# Replacement Rounds on a Minibinder Against an Acyl-CoA Thioesterase

The target is an acyl-CoA thioesterase from Ignavibacterium.

Target sequence: MTRIEINLPEKFIFSIEIPLRISDINYGGHLGNDSVLSIFQEARIKFLNQFGYSEIDIEGSSIIMTDSAIQYKSQGYYGDILLVEITVGDFQKVTCDFYYRAANKTKGNIIAVGKTGIAFFDYKKNKLTSVPDKFVKLIERLKAE

Starting binder, the first reference: SDFYLATVKTDDGYTISFFIWYDDDDGKWWALLLVKPSDSDVTVARKEVEAERDGDEFIVRFELDGKEREYTLKLN

In silico complex, binder last:
């Protein structure tokens, strides 16, 4: 089995601007590592919301995060606006990967890149469930645009 | 029940979590494997494989670190 790596795909299908808040800043005066994962989650939620989805309802299934990997490329500071980009890939039976890239909107430097493993779960049946076909086709359509 | 959890500590320093379920659509048992170093909470590998049910046990086979591995997991 292959170790988890971040190989950014060529195309991102969603972007959002997220201003850094003081709660994102650690005691060292820069963007905290735990804050990066939360910012990626915020971007993921906004992406899903565009299609009437949420983390608890994608075509009737919920998602959970199975794993995460983040590479910290440069520092972020209070007052920065992050441009966060998302794409989705690596579809398996019950899992997929979300990919993230955060850059300083004004300066253009890359702050962080990330990948989260996402599994689909049915809380009524209390078990893993297949990635919904409509979700796969949505991602394919967005990548073709 | 058609969903099971199992955990194995390997002799070479991994903890492997097995999420085993019956897929109603294809009529097969599956396992999602999450692999972490036993002294870490960081998952370093993930894979989905078929699981073979044999009575009260599941047999799961996979490769990790160049080694073929097989675990028999009890349904109790």
């Amino acid at each position: 089995m292959t170790r988890i790596e971040i190989n950014l795909p060529e195309k991102f299908i969603f972007s959002i601007e997220i201003p850094l808040r003081i709660s994102d800043i650690n005691y060292g005066g820069h963007l905290g590592n735990d804050s990066v994962l939360s910012i990626f989650q915020e971007a993921r939620i906004k992406f899903l919301n565009q299609f009437g989805y949420s983390e608890i309802d994608i075509e009737g299934s919920s998602i959970i995060m199975t794993d995460s990997a983040i590479q910290y490329k440069s520092q972020g500071y209070y007052g920065d606006i992050l441009l966060v980009e998302i794409t989705v890939g690596d579809f398996q039976k019950v899992t997929c990967d979300f990919y993230y890239r955060a850059a300083n909107k004004t300066k253009g430097n890359i702050i962080a890149v990330g990948k989260t493993g996402i599994a689909f779960f049915d809380y009524k049946k209390n078990k893993l469930t297949s990635v919904p076909d409509k979700f796969v086709k949505l991602i394919e359509r967005l990548k073709a645009e | 029940s058609d969903f099971y959890l199992a955990t194995v500590k390997t002799d070479d320093g991994y903890t492997i979590s097995f999420f085993i379920w019956y897929d109603d659509d294809d009529g097969k048992w599956w396992a999602l494997l999450l692999v972490k170093p036993s002294d870490s909470d960081v998952t370093v590998a993930r894979k989905e494989v078929e699981a073979e049910r044999d009575g009260d046990e599941f047999i799961v086979r996979f490769e990790l670190d160049g080694k073929e591995r097989e675990y028999t997991l009890k349904l109790n």

All structures and outcomes below are computed, resting on a model's own scoring of the interface; none is measured.

## Round 1: D2→R/A45→D/E48→K

The predicted effect is strongly negative, and the reference stands. In the reference, loop residue D2 forms a salt bridge with target K127, and A45 on strand 4 packs against target M1. Strand 4 also holds E48, which lies on target Q92, K93 and V94, and whose side chain hydrogen-bonds to the backbone of K93, V94 and T95 and to T95 itself. With all three replaced, the model finds no placement it trusts. A likely reason is charge: R2 and K48 put positive groups where acids had faced target lysines.

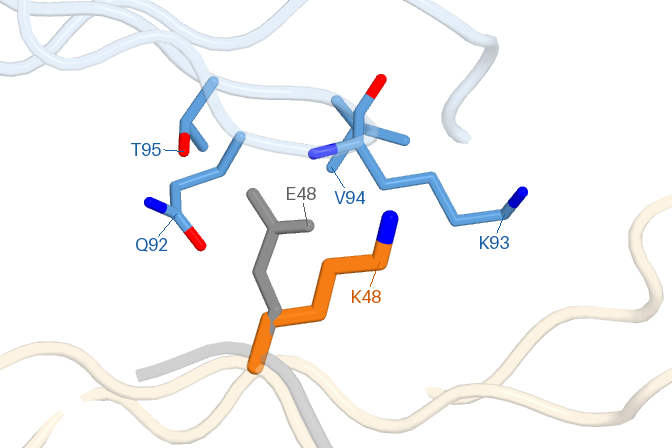
E48→K laid onto the earlier design's pose, near target Q92, K93, V94 and T95 (old side chain gray, new one orange, target residues blue). Throughout, dashed lines are the polar contacts of just the one model drawn; the text follows the consensus of the predictions, so the two can differ.

## Round 2: D2→L/A45→F

This pair is expected to hurt badly, so the reference does not change. D2 again gives up its salt bridge with target K127, this time to an uncharged side chain, while A45, small and set against target M1, becomes a large aromatic. The model again settles on no reliable pose. Leucine cannot pair with a lysine's charge, which probably contributes, but the added bulk at 45 may matter as much.

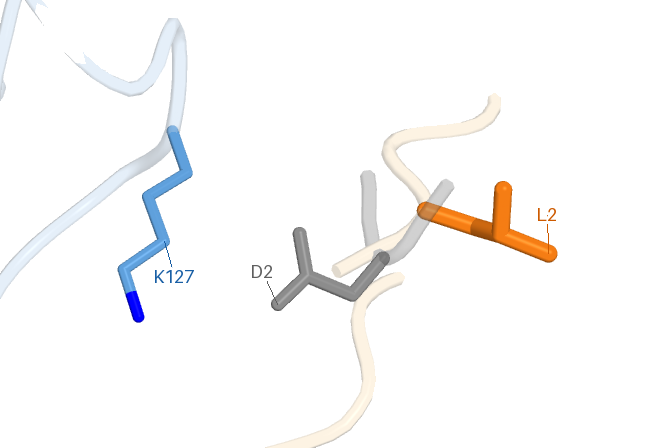
D2→L, with target K127.

## Round 3: D26→H/E63→M

The predicted effect is negative, and the reference is kept. Loop residue D26 forms a salt bridge with target K93; E63, on strand 6, hydrogen-bonds to the backbone of target M1 through both its own backbone and its side chain. Neither H26 nor M63 holds a steady contact. The binder also shifts: F19 now reaches target T66, W21 reaches K127 and L34 reaches D67, while D2 loses its salt bridge with K127 and Y22 its backbone hydrogen bond there. The lost acid at 26 may be part of the cause, but the two replacements cannot be separated.

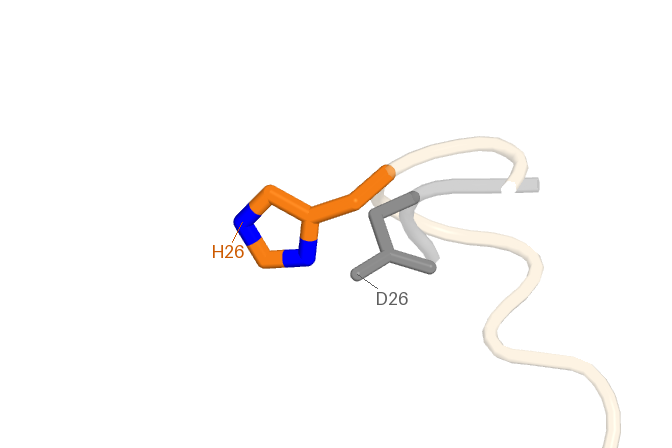
D26→H, with the old binder laid onto the new pose and no target residue close enough to be drawn.

## Round 4: T43→V/L64→F

Here the predicted effect is positive, and both replacements enter the reference. T43, in a loop, packs on target D67, and V43 does the same. L64, on strand 6, only grazes target M1, and F64 has no steady contact at all. Around them, V42 gains target I4 and R46 gains T95, but V44 loses its backbone hydrogen bond with I4 and D65 its salt bridge with R3. These gains and losses do not explain the improvement.

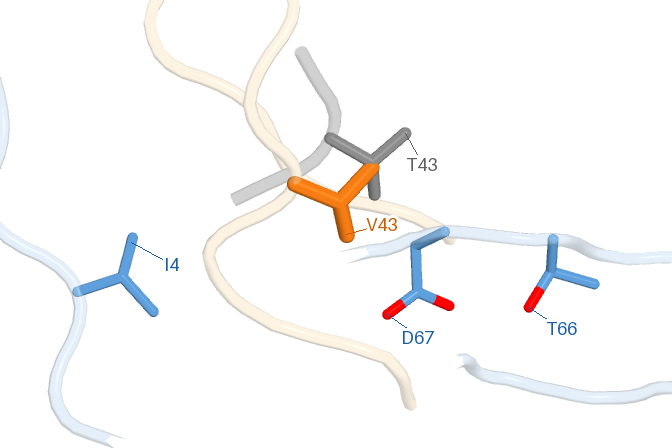
T43→V, with target I4, T66 and D67.

## Round 5: F3→Y/W21→Y/D23→H

The trio is expected to hurt a great deal, and the reference remains. On strand 1, Y3 still packs on target N126, K127 and L128 but leaves F121. On strand 2, Y21 keeps V94 and L128 but drops K93. Next to it, H23 still lies on K93 and gains a hydrogen bond to S130, yet the salt bridge that D23 made with K93 is gone. Y22's backbone hydrogen bond to K127 and D24's salt bridge with K125 also disappear. The missing negative charge beside K93 is a plausible contributor, not a proven one.

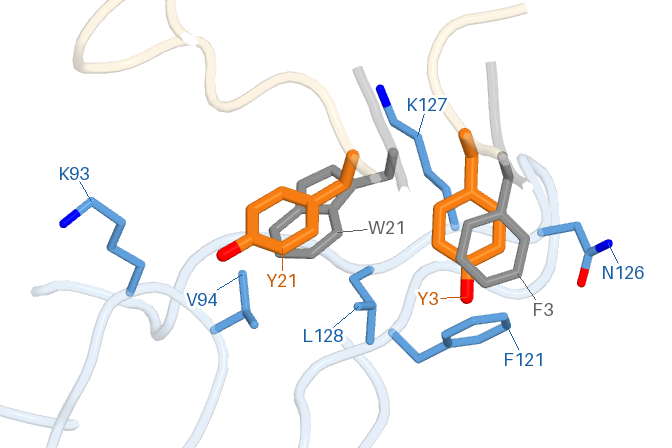
F3→Y and W21→Y, with target K93, V94, F121, N126, K127 and L128.

## Round 6: Y22→Q/V44→I/R46→A

The predicted effect is strongly negative; nothing is carried forward. Y22, on strand 2, contributes a backbone hydrogen bond to target K127. V44, on strand 4, just brushes target T2 and I4. Its neighbor R46 does more, forming salt bridges with target D67 and D97 and packing on T95. No dependable pose emerges for the variant. Alanine has no charge to offer two aspartates, so its loss at 46 probably counts, though the other two replacements may add to the damage.

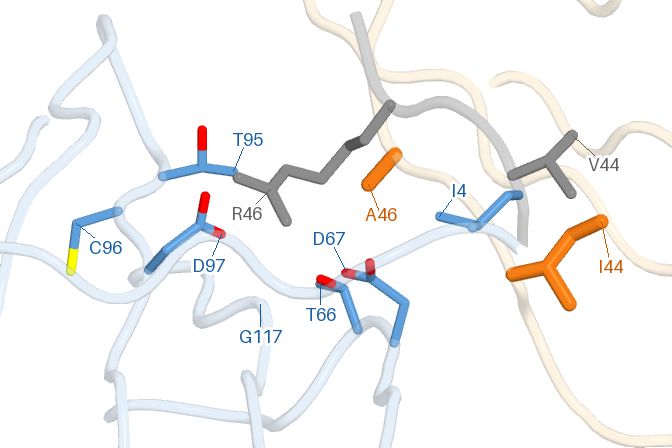
R46→A and V44→I, with target I4, T66, D67, T95, C96, D97 and G117.

## Round 7: L34→A/K47→E

The model expects this pair to hurt severely, and the reference holds. L34, on strand 3, packs on target T66. K47, on strand 4, has no steady target contact before the change. With A34 and E47 in place, the complex cannot be positioned with confidence. Alanine is probably too short to fill leucine's place against T66, but the reversed charge at 47 is untested on its own.

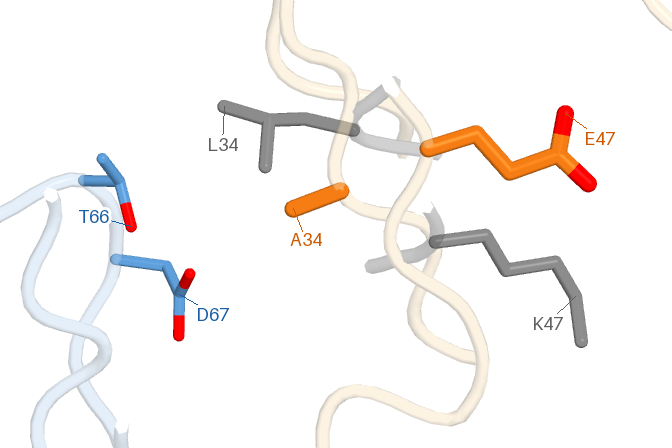
L34→A and K47→E, with target T66 and D67.

## Round 8: K47→A/E63→P

The predicted effect is positive, and the reference now carries A47 and P63. Neither K47 nor E63 had a steady contact in the previous reference. A47 packs on target M1, and P63 forms a backbone hydrogen bond with the same residue. Nearby, V35 also packs on M1, Y14 hydrogen-bonds to target R3, and V44 regains its backbone hydrogen bond with I4; V42's contact with I4 and R46's packing on T95 are lost. A small, uncharged side chain at 47 plausibly suits the methionine, but the gain belongs to the pair.

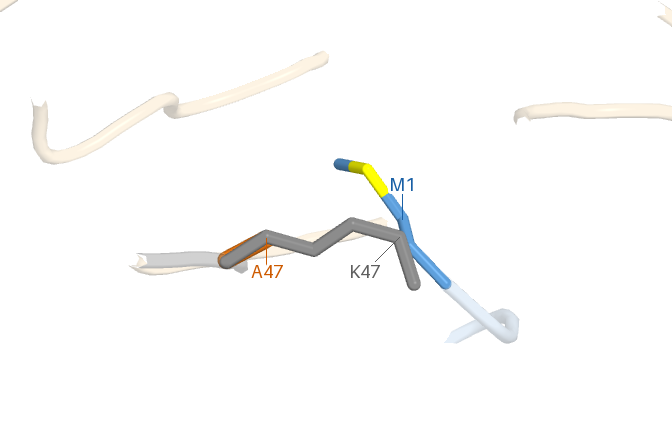
K47→A, with target M1.

## Round 9: D2→N/D24→N/R46→G

This set is expected to hurt badly and is dropped. All three original residues form salt bridges: D2 with target K127, D24 in the neighboring loop with K125 and K127, and R46 with D67 and D97. Asparagine stays polar but is uncharged, and glycine has no side chain at all. The model has no confidence in any resulting pose, plausibly because so much charge pairing goes at once.

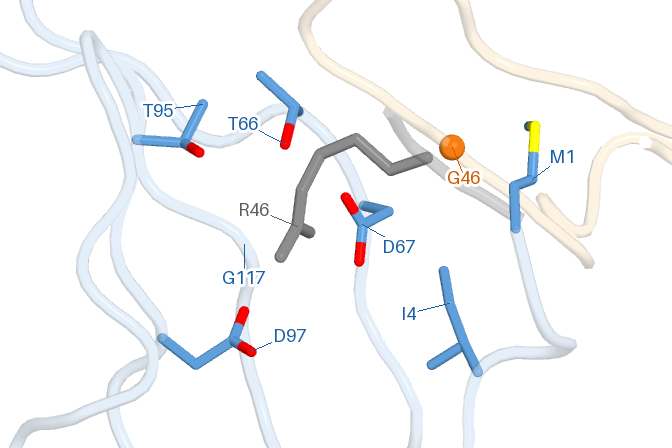
R46→G laid onto the earlier design's pose, with target M1, I4, T66, D67, T95, D97 and G117.

## Round 10: W21→F/D25→S/D26→R

The predicted effect is strongly negative, and the reference is unchanged. F21 keeps W21's packing on target V94 and L128 and adds K93. In the adjoining loop, S25 hydrogen-bonds to K93, where D25 had only grazed S130. R26 merely brushes K93, in place of D26's salt bridge. Farther off, D2 stops packing on K127, F3 leaves F121, and Y22 loses its backbone hydrogen bond to K127. Repulsion between R26 and the target lysine is a reasonable suspect; the contacts of F21 give no sign of harm.

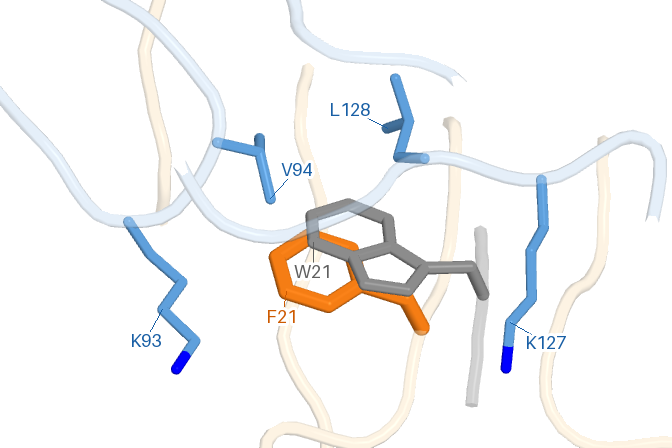
W21→F, with target K93, V94, K127 and L128.

## Round 11: D2→L/A6→F

The pair is predicted to hurt, and the reference stays. L2 has no steady contact where D2 had its salt bridge with target K127. A6, on strand 1, touches nothing on the target, and neither does F6. D24 loses its salt bridges with K125 and K127, and F3 loses F121, while F64 gains packing on R3. An uncharged leucine is probably a poor partner for this lysine-rich patch.

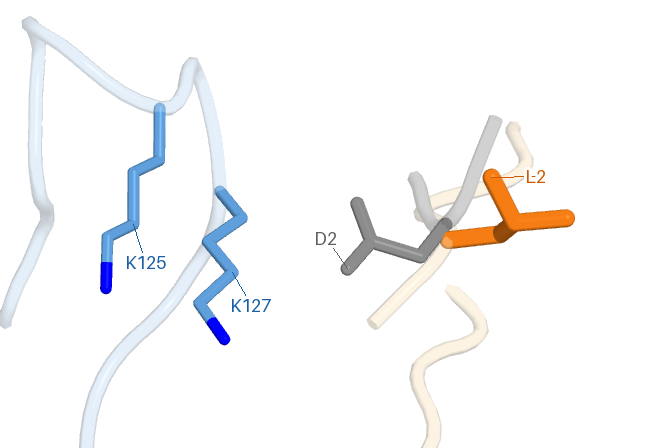
D2→L, with target K125 and K127.

## Round 12: D25→S/L34→I

A large negative effect is predicted, leaving the reference as it was. D25 barely meets target S130, and S25 has no steady contact. I34 only skims T66, where L34 packs. Elsewhere D2 stops packing on K127, F3 leaves F121, and D24 loses its salt bridge with K125. Isoleucine is as greasy as leucine but branches nearer the backbone, which may cost it reach; whether that accounts for so large a drop is unclear.

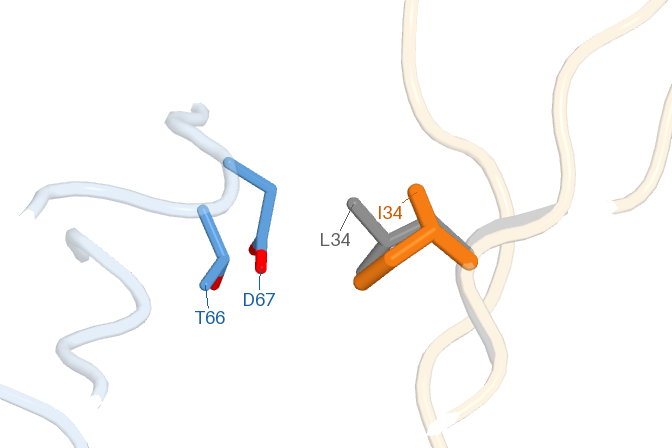
L34→I, with target T66 and D67.

## Round 13: F3→M/W21→F/Y22→W

The predicted effect is positive, and all three replacements join the reference. M3 keeps target K127 and L128 but gives up F121 and N126. F21 holds V94 and L128 and adds K93. W22 lacks the backbone hydrogen bond to K127 that Y22 made. F64 now packs on R3, yet D24 loses both its salt bridges and A45 its packing on M1. More contacts vanish than appear, so the contacts do not account for the gain, and no single replacement can claim it.

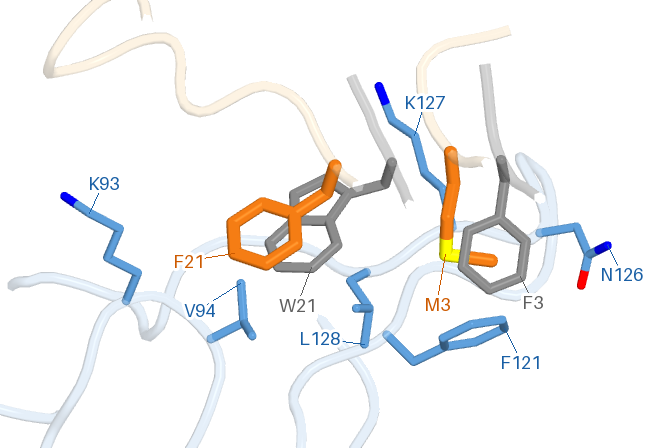
F3→M and W21→F, with target K93, V94, F121, N126, K127 and L128.

## Round 14: F19→M/D26→K

This pair is expected to hurt, and the reference is retained. M19, on strand 2, packs on target L128, which F19 scarcely touched. K26 only grazes K93, and the salt bridge from D26 is gone. Some contacts return, including M3 with F121, W22's backbone hydrogen bond to K127 and D24's salt bridge with K127, but P63 loses its backbone bond with M1. Setting lysine against lysine is the likeliest problem.

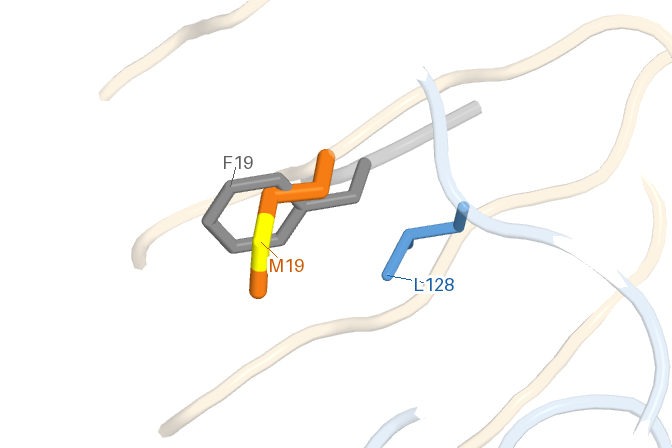
F19→M, with target L128.

## Round 15: R46→K/A47→R/E48→G

The predicted effect is strongly negative, and the reference survives. K46 keeps the salt bridges with target D67 and D97 and adds packing on T95. R47, however, has no steady contact where A47 lay on M1, and G48 only skims Q92. The binder moves as well, losing D2's salt bridge with K127, Y14's hydrogen bond to R3 and L34's packing on T66. Glycine cannot supply the side-chain hydrogen bonds of E48, a probable share of the loss.

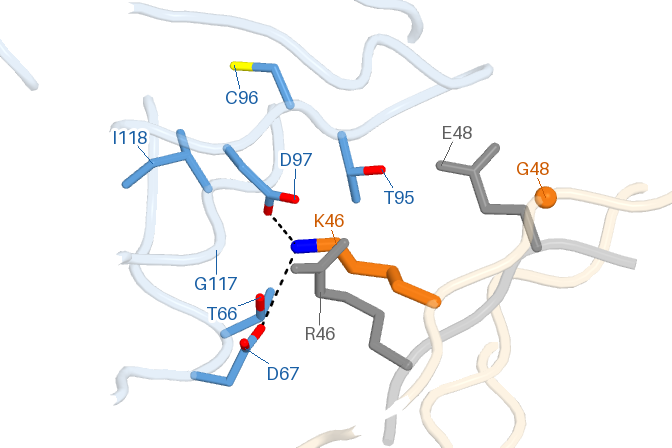
R46→K and E48→G, with target T66, D67, T95, C96, D97, G117 and I118.

## Round 16: A45→M/A47→V

The pair is expected to hurt greatly, and the reference is final. A45 lightly touches target M1, T2, R3 and I4; M45 holds none of them steadily. V47 swaps A47's packing on M1 for a faint touch on Q92. V35 also leaves M1, Y14 loses its hydrogen bond to R3, and V44 its backbone bond with I4. Extra bulk probably crowds this closely matched stretch.

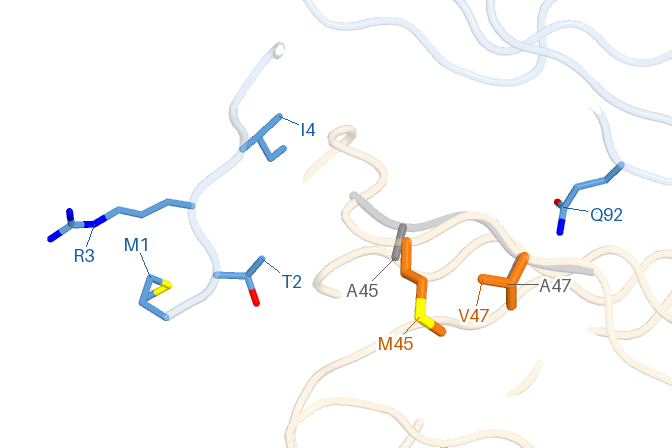
A45→M and A47→V, with target M1, T2, R3, I4 and Q92.

## The best design

The overall best is the reference from round 13, which is predicted to bind far better than the start. It carries F3→M/W21→F/Y22→W/T43→V/K47→A/E63→P/L64→F.

Best design: SDMYLATVKTDDGYTISFFIFWDDDDGKWWALLLVKPSDSDVVVARAEVEAERDGDEFIVRFPFDGKEREYTLKLN

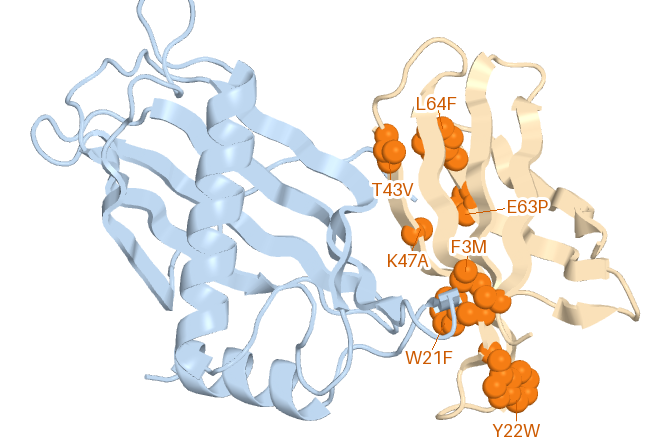
The whole final complex, target pale blue and binder pale orange, with the side chains that differ from the start as orange spheres.

## What this target wants from a binder

The predictions favor acids facing the target's lysines: D2 toward K127, and D23 and D26 toward K93. Every replacement tried at these positions, whether neutral or basic, sits in a losing set. D24 is less clear, since the best design lacks its salt bridges.

Position 46 wants a positive charge for target D67 and D97. Alanine and glycine both lose there; lysine keeps the salt bridges, so its losing round may owe more to its partners. E48 should stay, as lysine and glycine both fall in losing sets.

Against target M1, small side chains look best at 45 and 47. Acidic or bulkier replacements at either position lose, always in company. Proline at 63 is accepted alongside A47.

L34 appears well matched to T66, with alanine and isoleucine both in losing pairs. Positions 3 and 21 favor greasy side chains near L128: M3 and F21 succeed together with W22, whereas tyrosine at both fails alongside H23. V43 and F64 are favored only as a pair.

The main things to avoid are basic residues beside K93 or K127, and bulk or charge against M1.